The starting design is an antibody Fv that sits across helices, strands and loops of a putative mismatch repair protein. Its heavy chain covers the helical part of the site, and both chains meet over the strands. All structures and outcomes here are computed predictions, and none has been measured.

Target sequence: MEGYYEIKDKHPDYLLIFRKADFCEMYANDAAIASKVLNIDIRKQTHGHGQTLLMIRFPCNELDNHLTKLIRSGIRVALCE

Starting design: VH: QVQLQESGPGLVKPSETLSLTCTVSGFSVSDYNQHWVRQAPGKGLEWLGVINYKGTTRYNTPFTSRLTISVDTSKNQFSLKLSSVTAADTAVYYCARLKGDYFDHWGQGTLVTVSS VL: EIVLTQSPDFQSVTPKEKVTITCRASQSVDDYVHWYQQKPDQSPKLLIKHADDLESGIPSRFSGSGSGTDFTLTINSLEAEDAATYYCQQSESYPFTFGQGTKLEIK

Binder residues carry H: or L: and are numbered sequentially along each chain; unprefixed residues belong to the target. Centrally, H:Leu98 rests on Pro59, L:Phe96 lies against Phe23, and H:Asp101 pairs with Arg57. Around them, salt bridges join H:Asp31 to Lys69, H:Lys54 to Asp64, H:Arg58 to Asp22, L:Asp31 to Arg43 and L:Lys49 to Asp41.

## Trial 1: Around Asp22

H:p.Arg58Tyr/L:p.Tyr94Met underperforms the starting design, our first incumbent, in silico. H:Tyr58 gives up the Asp22 salt bridge, while L:Met94 trades packing against Asp22 and Phe23 for a backbone hydrogen bond to Asp22 and contact with Pro59. Either loss could matter.

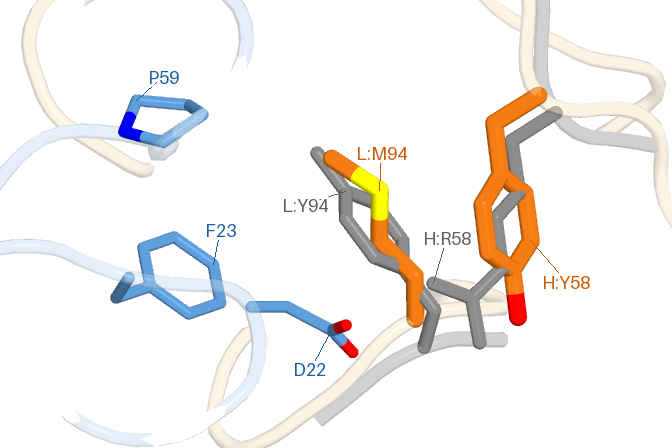
L:p.Tyr94Met/H:p.Arg58Tyr near Asp22, Phe23 and Pro59, with old side chains gray, new ones orange and target residues blue. The close-ups each come from a single predicted structure, whose polar contacts are dashed; the description keeps to bonds found in a majority of the models.

## Trial 2: Small hydroxyls

With H:p.Asn52Thr/H:p.Asp101Thr/L:p.Tyr94Ser, the modelled interface deteriorates sharply. The original residues bond to the Asn61 backbone, pair with Arg57 and cover Asp22 and Phe23, respectively. The variant cannot be placed reliably, so its contacts are unknown.

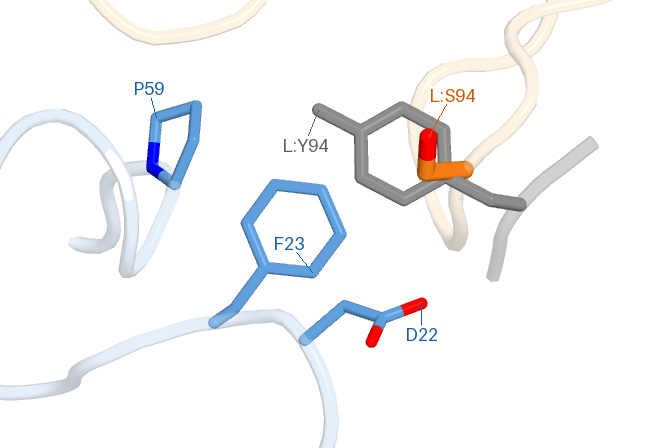
L:p.Tyr94Ser beside Asp22, Phe23 and Pro59.

## Trial 3: Shifting charge

H:p.Asp31His/L:p.Asp30Thr/L:p.Tyr94Lys underperforms badly in silico. It removes Lys69's acidic partner and the ring over Phe23, whereas L:Asp30 has no stable contact to lose. The resulting pose is too uncertain to interpret.

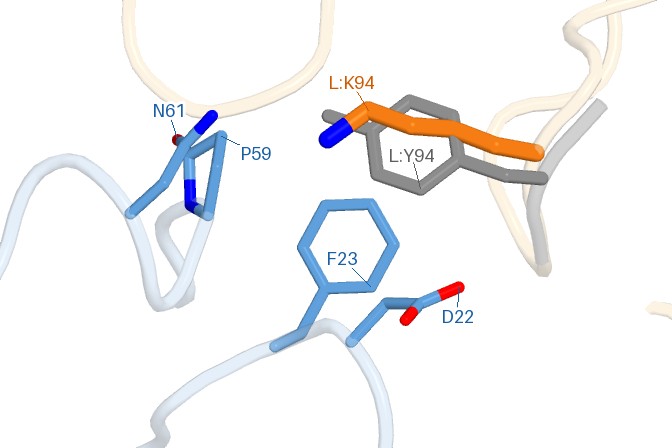
L:p.Tyr94Lys with Asp22, Phe23, Pro59 and Asn61.

## Trial 4: Asn61 and Arg57

The modelled interface deteriorates with H:p.Asn52Val/L:p.Ser91Asp. L:Asp91 adds an Arg57 salt bridge and Phe23 packing, but H:Val52 can only lean on Asn61, where asparagine bonds to the backbone. The H:Asn33–Asn61 and H:Lys54–Asp64 links also disappear, so the losses may outweigh the gains.

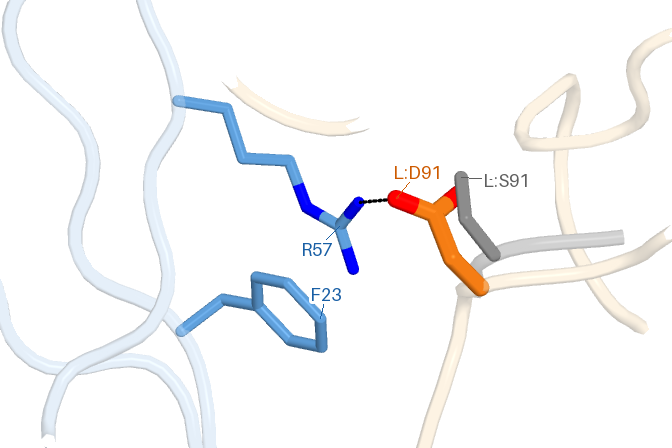
L:p.Ser91Asp beside Phe23 and Arg57.

## Trial 5: Less polar side chains

H:p.Asn52Met/L:p.Tyr94Phe underperforms by a wide margin in silico. It removes the amide that bonds to Asn61's backbone, along with the tyrosine's hydroxyl. No dependable pose emerges, and the two effects cannot be separated.

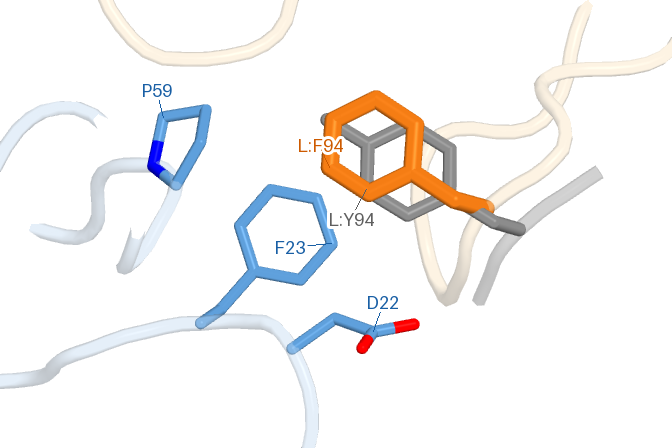
L:p.Tyr94Phe near Asp22, Phe23 and Pro59.

## Trial 6: Glu62 and Asp22

H:p.Asn33Thr/L:p.Tyr94Asn roughly ties in silico, and the incumbent stays. H:Thr33 exchanges a hydrogen bond to Asn61 for backbone and side-chain bonds to Glu62. L:Asn94 bonds to Asp22 but forfeits the ring's packing. Opposing effects could be cancelling.

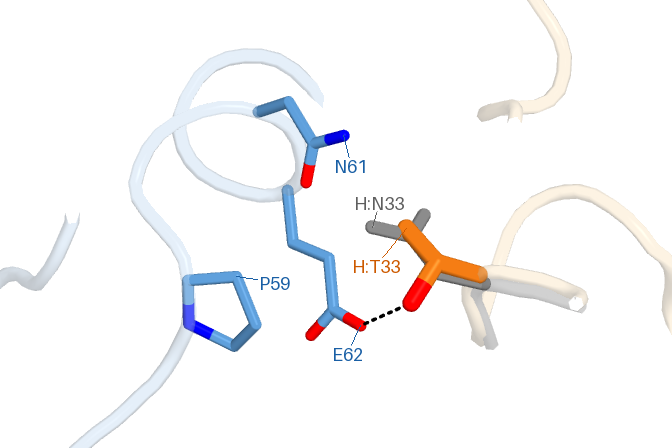
H:p.Asn33Thr with Pro59, Asn61 and Glu62.

## Trial 7: Threonine alone

By itself, H:p.Asn33Thr outperforms the start in silico and becomes the incumbent. Threonine again keeps the packing against Glu62 and adds hydrogen bonds to it, its hydroxyl being a natural partner for a carboxylate. By inference, L:Asn94 offsets this benefit in the previous trial.

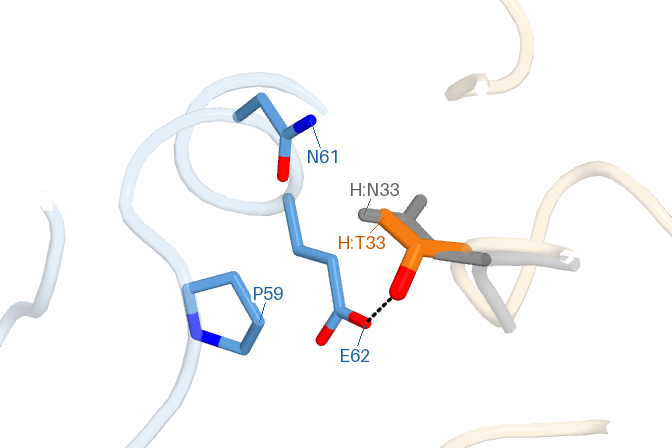
H:p.Asn33Thr alone, beside Pro59, Asn61 and Glu62.

## Trial 8: Charges in the heavy loops

Under H:p.Ser30Arg/H:p.Gly100Glu, the modelled interface deteriorates. H:Arg30 simply retains the backbone bond to Asn65. H:Glu100 presses against Ile40 and Asp41 and bonds to the latter's backbone, but brings two acids together. Repulsion or crowding may explain why Asp41 loses H:Tyr102 and L:Lys49.

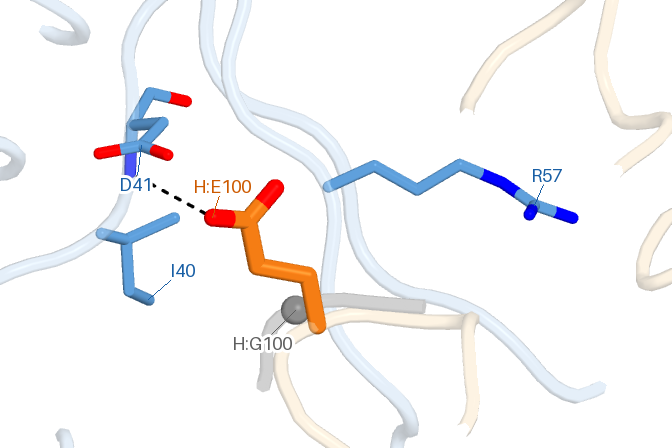
H:p.Gly100Glu among Ile40, Asp41 and Arg57.

## Trial 9: A proline and an amide

H:p.Thr56Pro/H:p.Asp101Asn underperforms heavily in silico. H:Asn101 hydrogen-bonds to Arg57 without pairing its charge, although L:Glu92 picks up a salt bridge there. H:Pro56 loses a glancing contact with Asn61, nearby H:Lys54 releases Asp64, and L:Tyr32 loses its bonds to Glu25 and Gln45. Charge removal and loop distortion are both plausible causes.

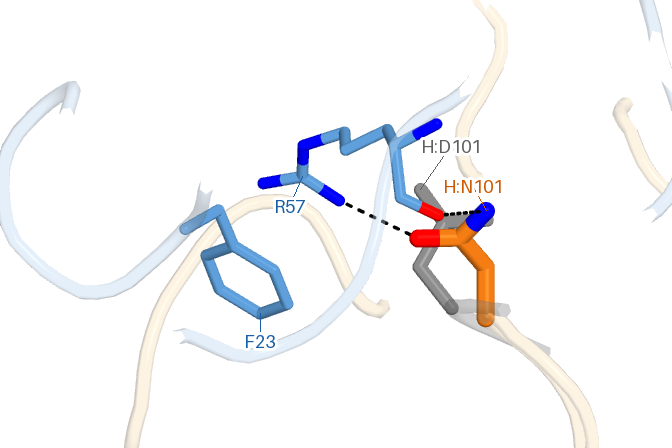
H:p.Asp101Asn next to Phe23 and Arg57.

## Trial 10: An alanine and a tyrosine

The modelled interface deteriorates greatly with H:p.Thr33Ala/L:p.Ser93Tyr. H:Ala33 preserves the packing and backbone bond to Glu62 but lacks the hydroxyl's bond. That fits a role for the hydroxyl, though bulky L:Tyr93, which finds no lasting partner, may contribute.

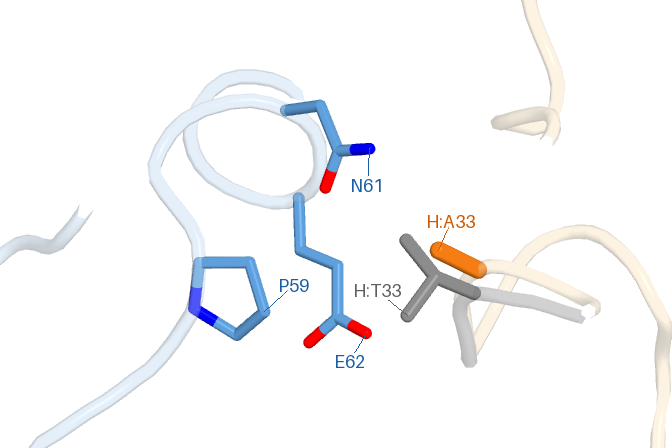
H:p.Thr33Ala facing Pro59, Asn61 and Glu62.

## Trial 11: Lysine to arginine

H:p.Lys99Arg is about level with the incumbent in silico and is not kept. Where lysine only rests against Asn39, arginine also bonds to its backbone and side chain and pairs with Asp41. The cost of shedding water may cancel these polar gains.

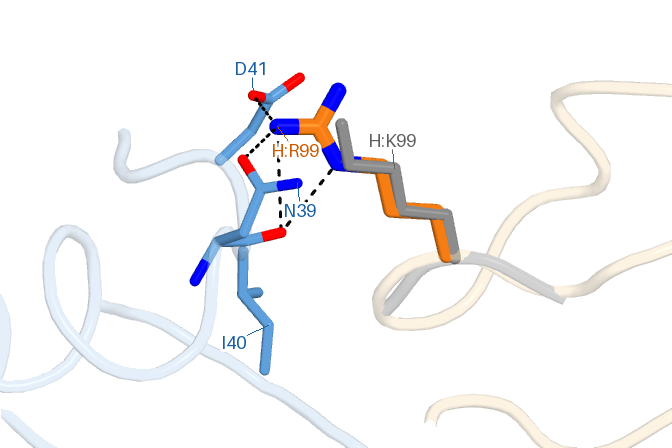
H:p.Lys99Arg alongside Asn39, Ile40 and Asp41.

## Trial 12: Two tyrosines and a lysine

H:p.Tyr32His/H:p.Lys54Asn/L:p.Tyr32Gln underperforms in silico. H:His32 remains marginal, and H:Asn54 drops the Asp64 salt bridge. L:Gln32 stays against Arg57 and bonds to Arg43, but surrenders Glu25, Gln45 and Met55. The missing bridge is one unproven explanation.

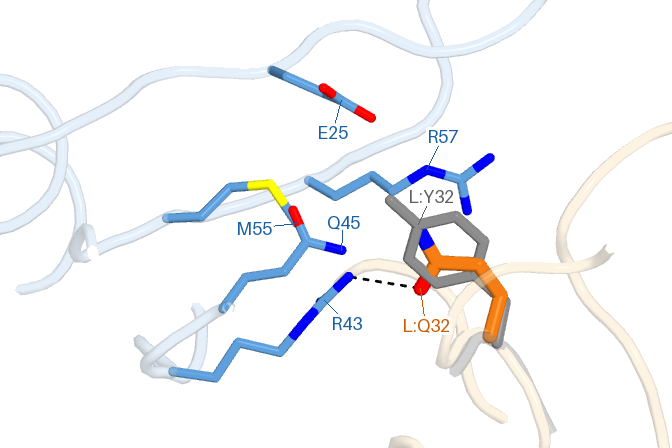
L:p.Tyr32Gln amid Glu25, Arg43, Gln45, Met55 and Arg57.

## Trial 13: One lysine out, another in

With H:p.Lys99Asn/L:p.Tyr94Lys, the modelled interface deteriorates severely. The shorter H:Asn99 only grazes Asn39. L:Lys94 keeps contact with Asp22 and adds a backbone bond, yet forms no salt bridge. These modest changes do not fully explain so large a decline.

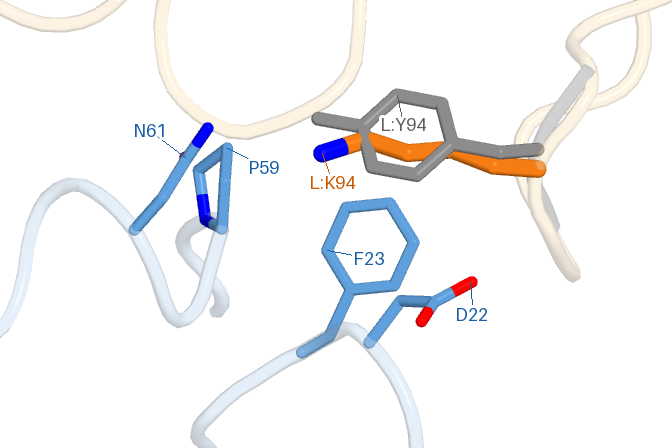
L:p.Tyr94Lys near Asp22, Phe23, Pro59 and Asn61.

## Trial 14: Lys69 and Arg43

In silico, H:p.Asp31Val/L:p.His50Glu underperforms the incumbent. L:Glu50 gains a salt bridge to Arg43, while nonpolar H:Val31 loses the Lys69 bridge and a hydrogen bond to Asn65. Charge pairs are apparently not interchangeable across this surface.

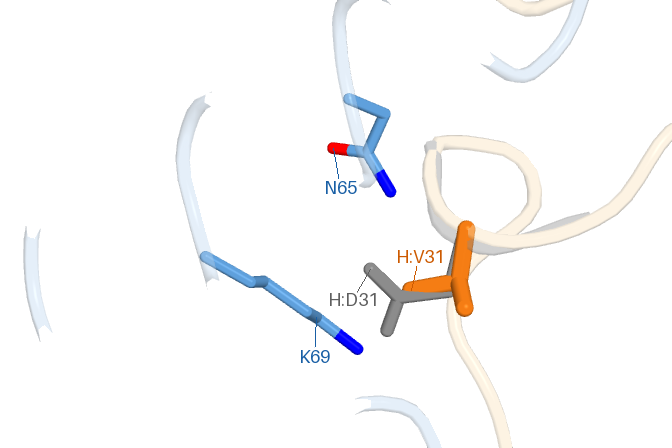
H:p.Asp31Val opposite Asn65 and Lys69.

## Trial 15: From Asn39 to Arg43

The modelled interface improves with H:p.Lys99Arg/L:p.Tyr32Asn/L:p.Asp53Val, and all three substitutions carry forward. H:Arg99 again engages Asn39 and Asp41. L:Asn32 exchanges Glu25, Gln45 and Met55 for a bond to Arg43, which now also pairs with H:Asp101, while H:Tyr102 settles against Asp41. L:Val53 makes no persistent contact. Since arginine alone is neutral, the light-chain substitutions probably contribute, perhaps in concert with it.

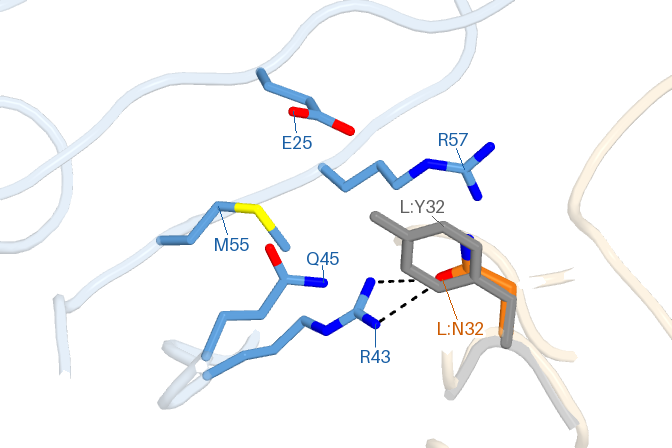
L:p.Tyr32Asn with Glu25, Arg43, Gln45, Met55 and Arg57.

## Trial 16: An isoleucine and a glycine

H:p.Val29Ile/L:p.Ser91Gly outperforms the incumbent in silico and replaces it. H:Ile29 stays off the target, and L:Gly91 keeps the backbone bond to Arg57. Elsewhere, H:Asp31 bonds to Asn65, H:Asp101 swaps its Arg43 bridge for Phe23 packing, and H:Arg99 and L:Asn32 shed some packing. The loops may be reseating, but neither substitution can take sole credit.

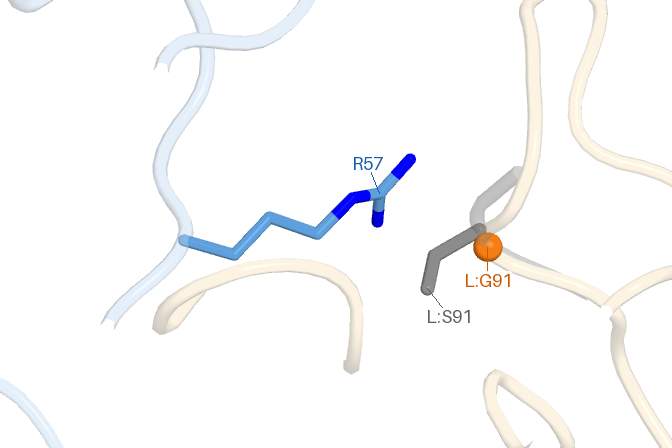
L:p.Ser91Gly beside Arg57.

## Trial 17: Glycine to tryptophan

L:p.Gly91Trp makes the modelled interface deteriorate steeply. The backbone bond to Arg57 survives and the indole reaches Phe23, but H:Asp101 loses Phe23 and pairs again with Arg43. The large ring probably crowds the centre of the interface.

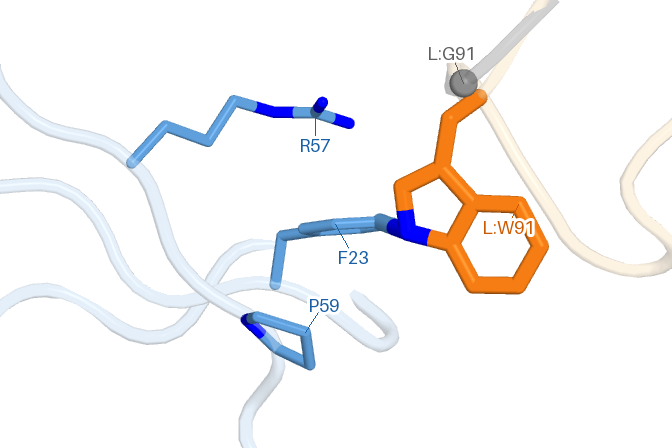
L:p.Gly91Trp among Phe23, Arg57 and Pro59.

## Trial 18: Lys69 and Asp22

H:p.Asp31His/L:p.Tyr94Asn underperforms in silico. H:His31 loses Asn65 and reduces the Lys69 salt bridge to a hydrogen bond, while L:Asn94 replaces packing against Asp22 with a polar link. Hydrogen bonding seems insufficient to replace the charge and the ring together.

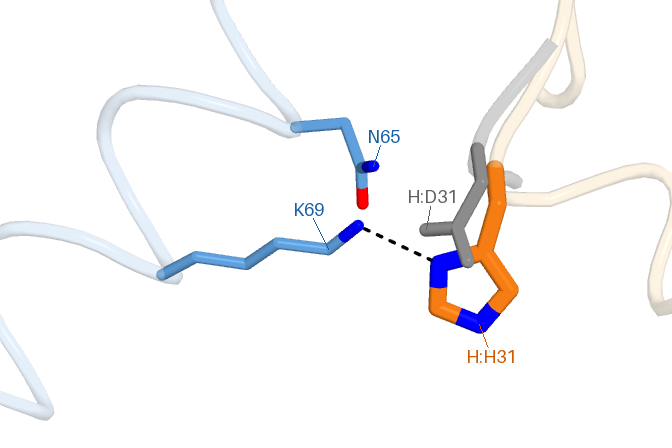
H:p.Asp31His facing Asn65 and Lys69.

## The resulting design

The best design comes from trial 16 and far outperforms the start in silico. It carries H:p.Val29Ile/H:p.Asn33Thr/H:p.Lys99Arg/L:p.Tyr32Asn/L:p.Asp53Val/L:p.Ser91Gly.

Final sequence: VH: QVQLQESGPGLVKPSETLSLTCTVSGFSISDYTQHWVRQAPGKGLEWLGVINYKGTTRYNTPFTSRLTISVDTSKNQFSLKLSSVTAADTAVYYCARLRGDYFDHWGQGTLVTVSS VL: EIVLTQSPDFQSVTPKEKVTITCRASQSVDDNVHWYQQKPDQSPKLLIKHADVLESGIPSRFSGSGSGTDFTLTINSLEAEDAATYYCQQGESYPFTFGQGTKLEIK

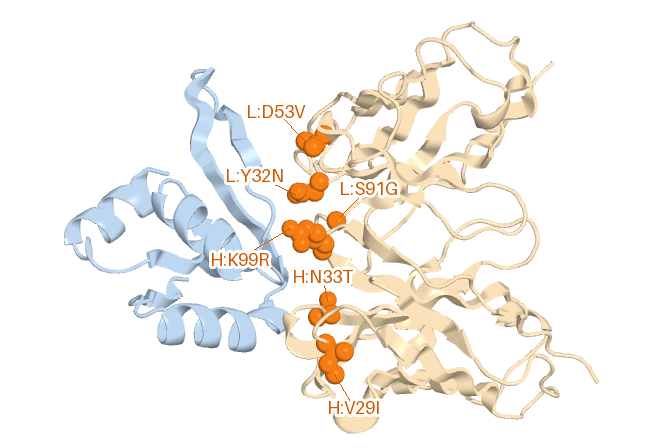
The final complex, with the target pale blue, the binder pale orange and side chains that differ from the start as orange spheres.

## What this target wants

The predictions favor short, well-placed polar groups along the helix. H:Thr33 against Glu62 is the only gain isolated to one substitution, and every variant lacking H:Asn52's amide at Asn61 underperforms, always with other substitutions present.

They also favor complementary charges, mostly on evidence from combined substitutions: H:Asp31 for Lys69, H:Asp101 for Arg57, H:Lys54 for Asp64 and H:Arg58 for Asp22. H:Arg99 at Asn39 and Asp41 and L:Asn32 at Arg43 are favored as a set with L:Val53.

Around Asp22, Phe23 and Pro59, the preferred models keep the ring of L:Tyr94 and the packing of L:Phe96 and H:Leu98, the latter two untested. L:Gly91 holds Arg57 through its backbone, and that position appears best kept small. The predictions argue against bulk there, against an acid beside Asp41, and against assuming that extra contacts repay the loss of established ones.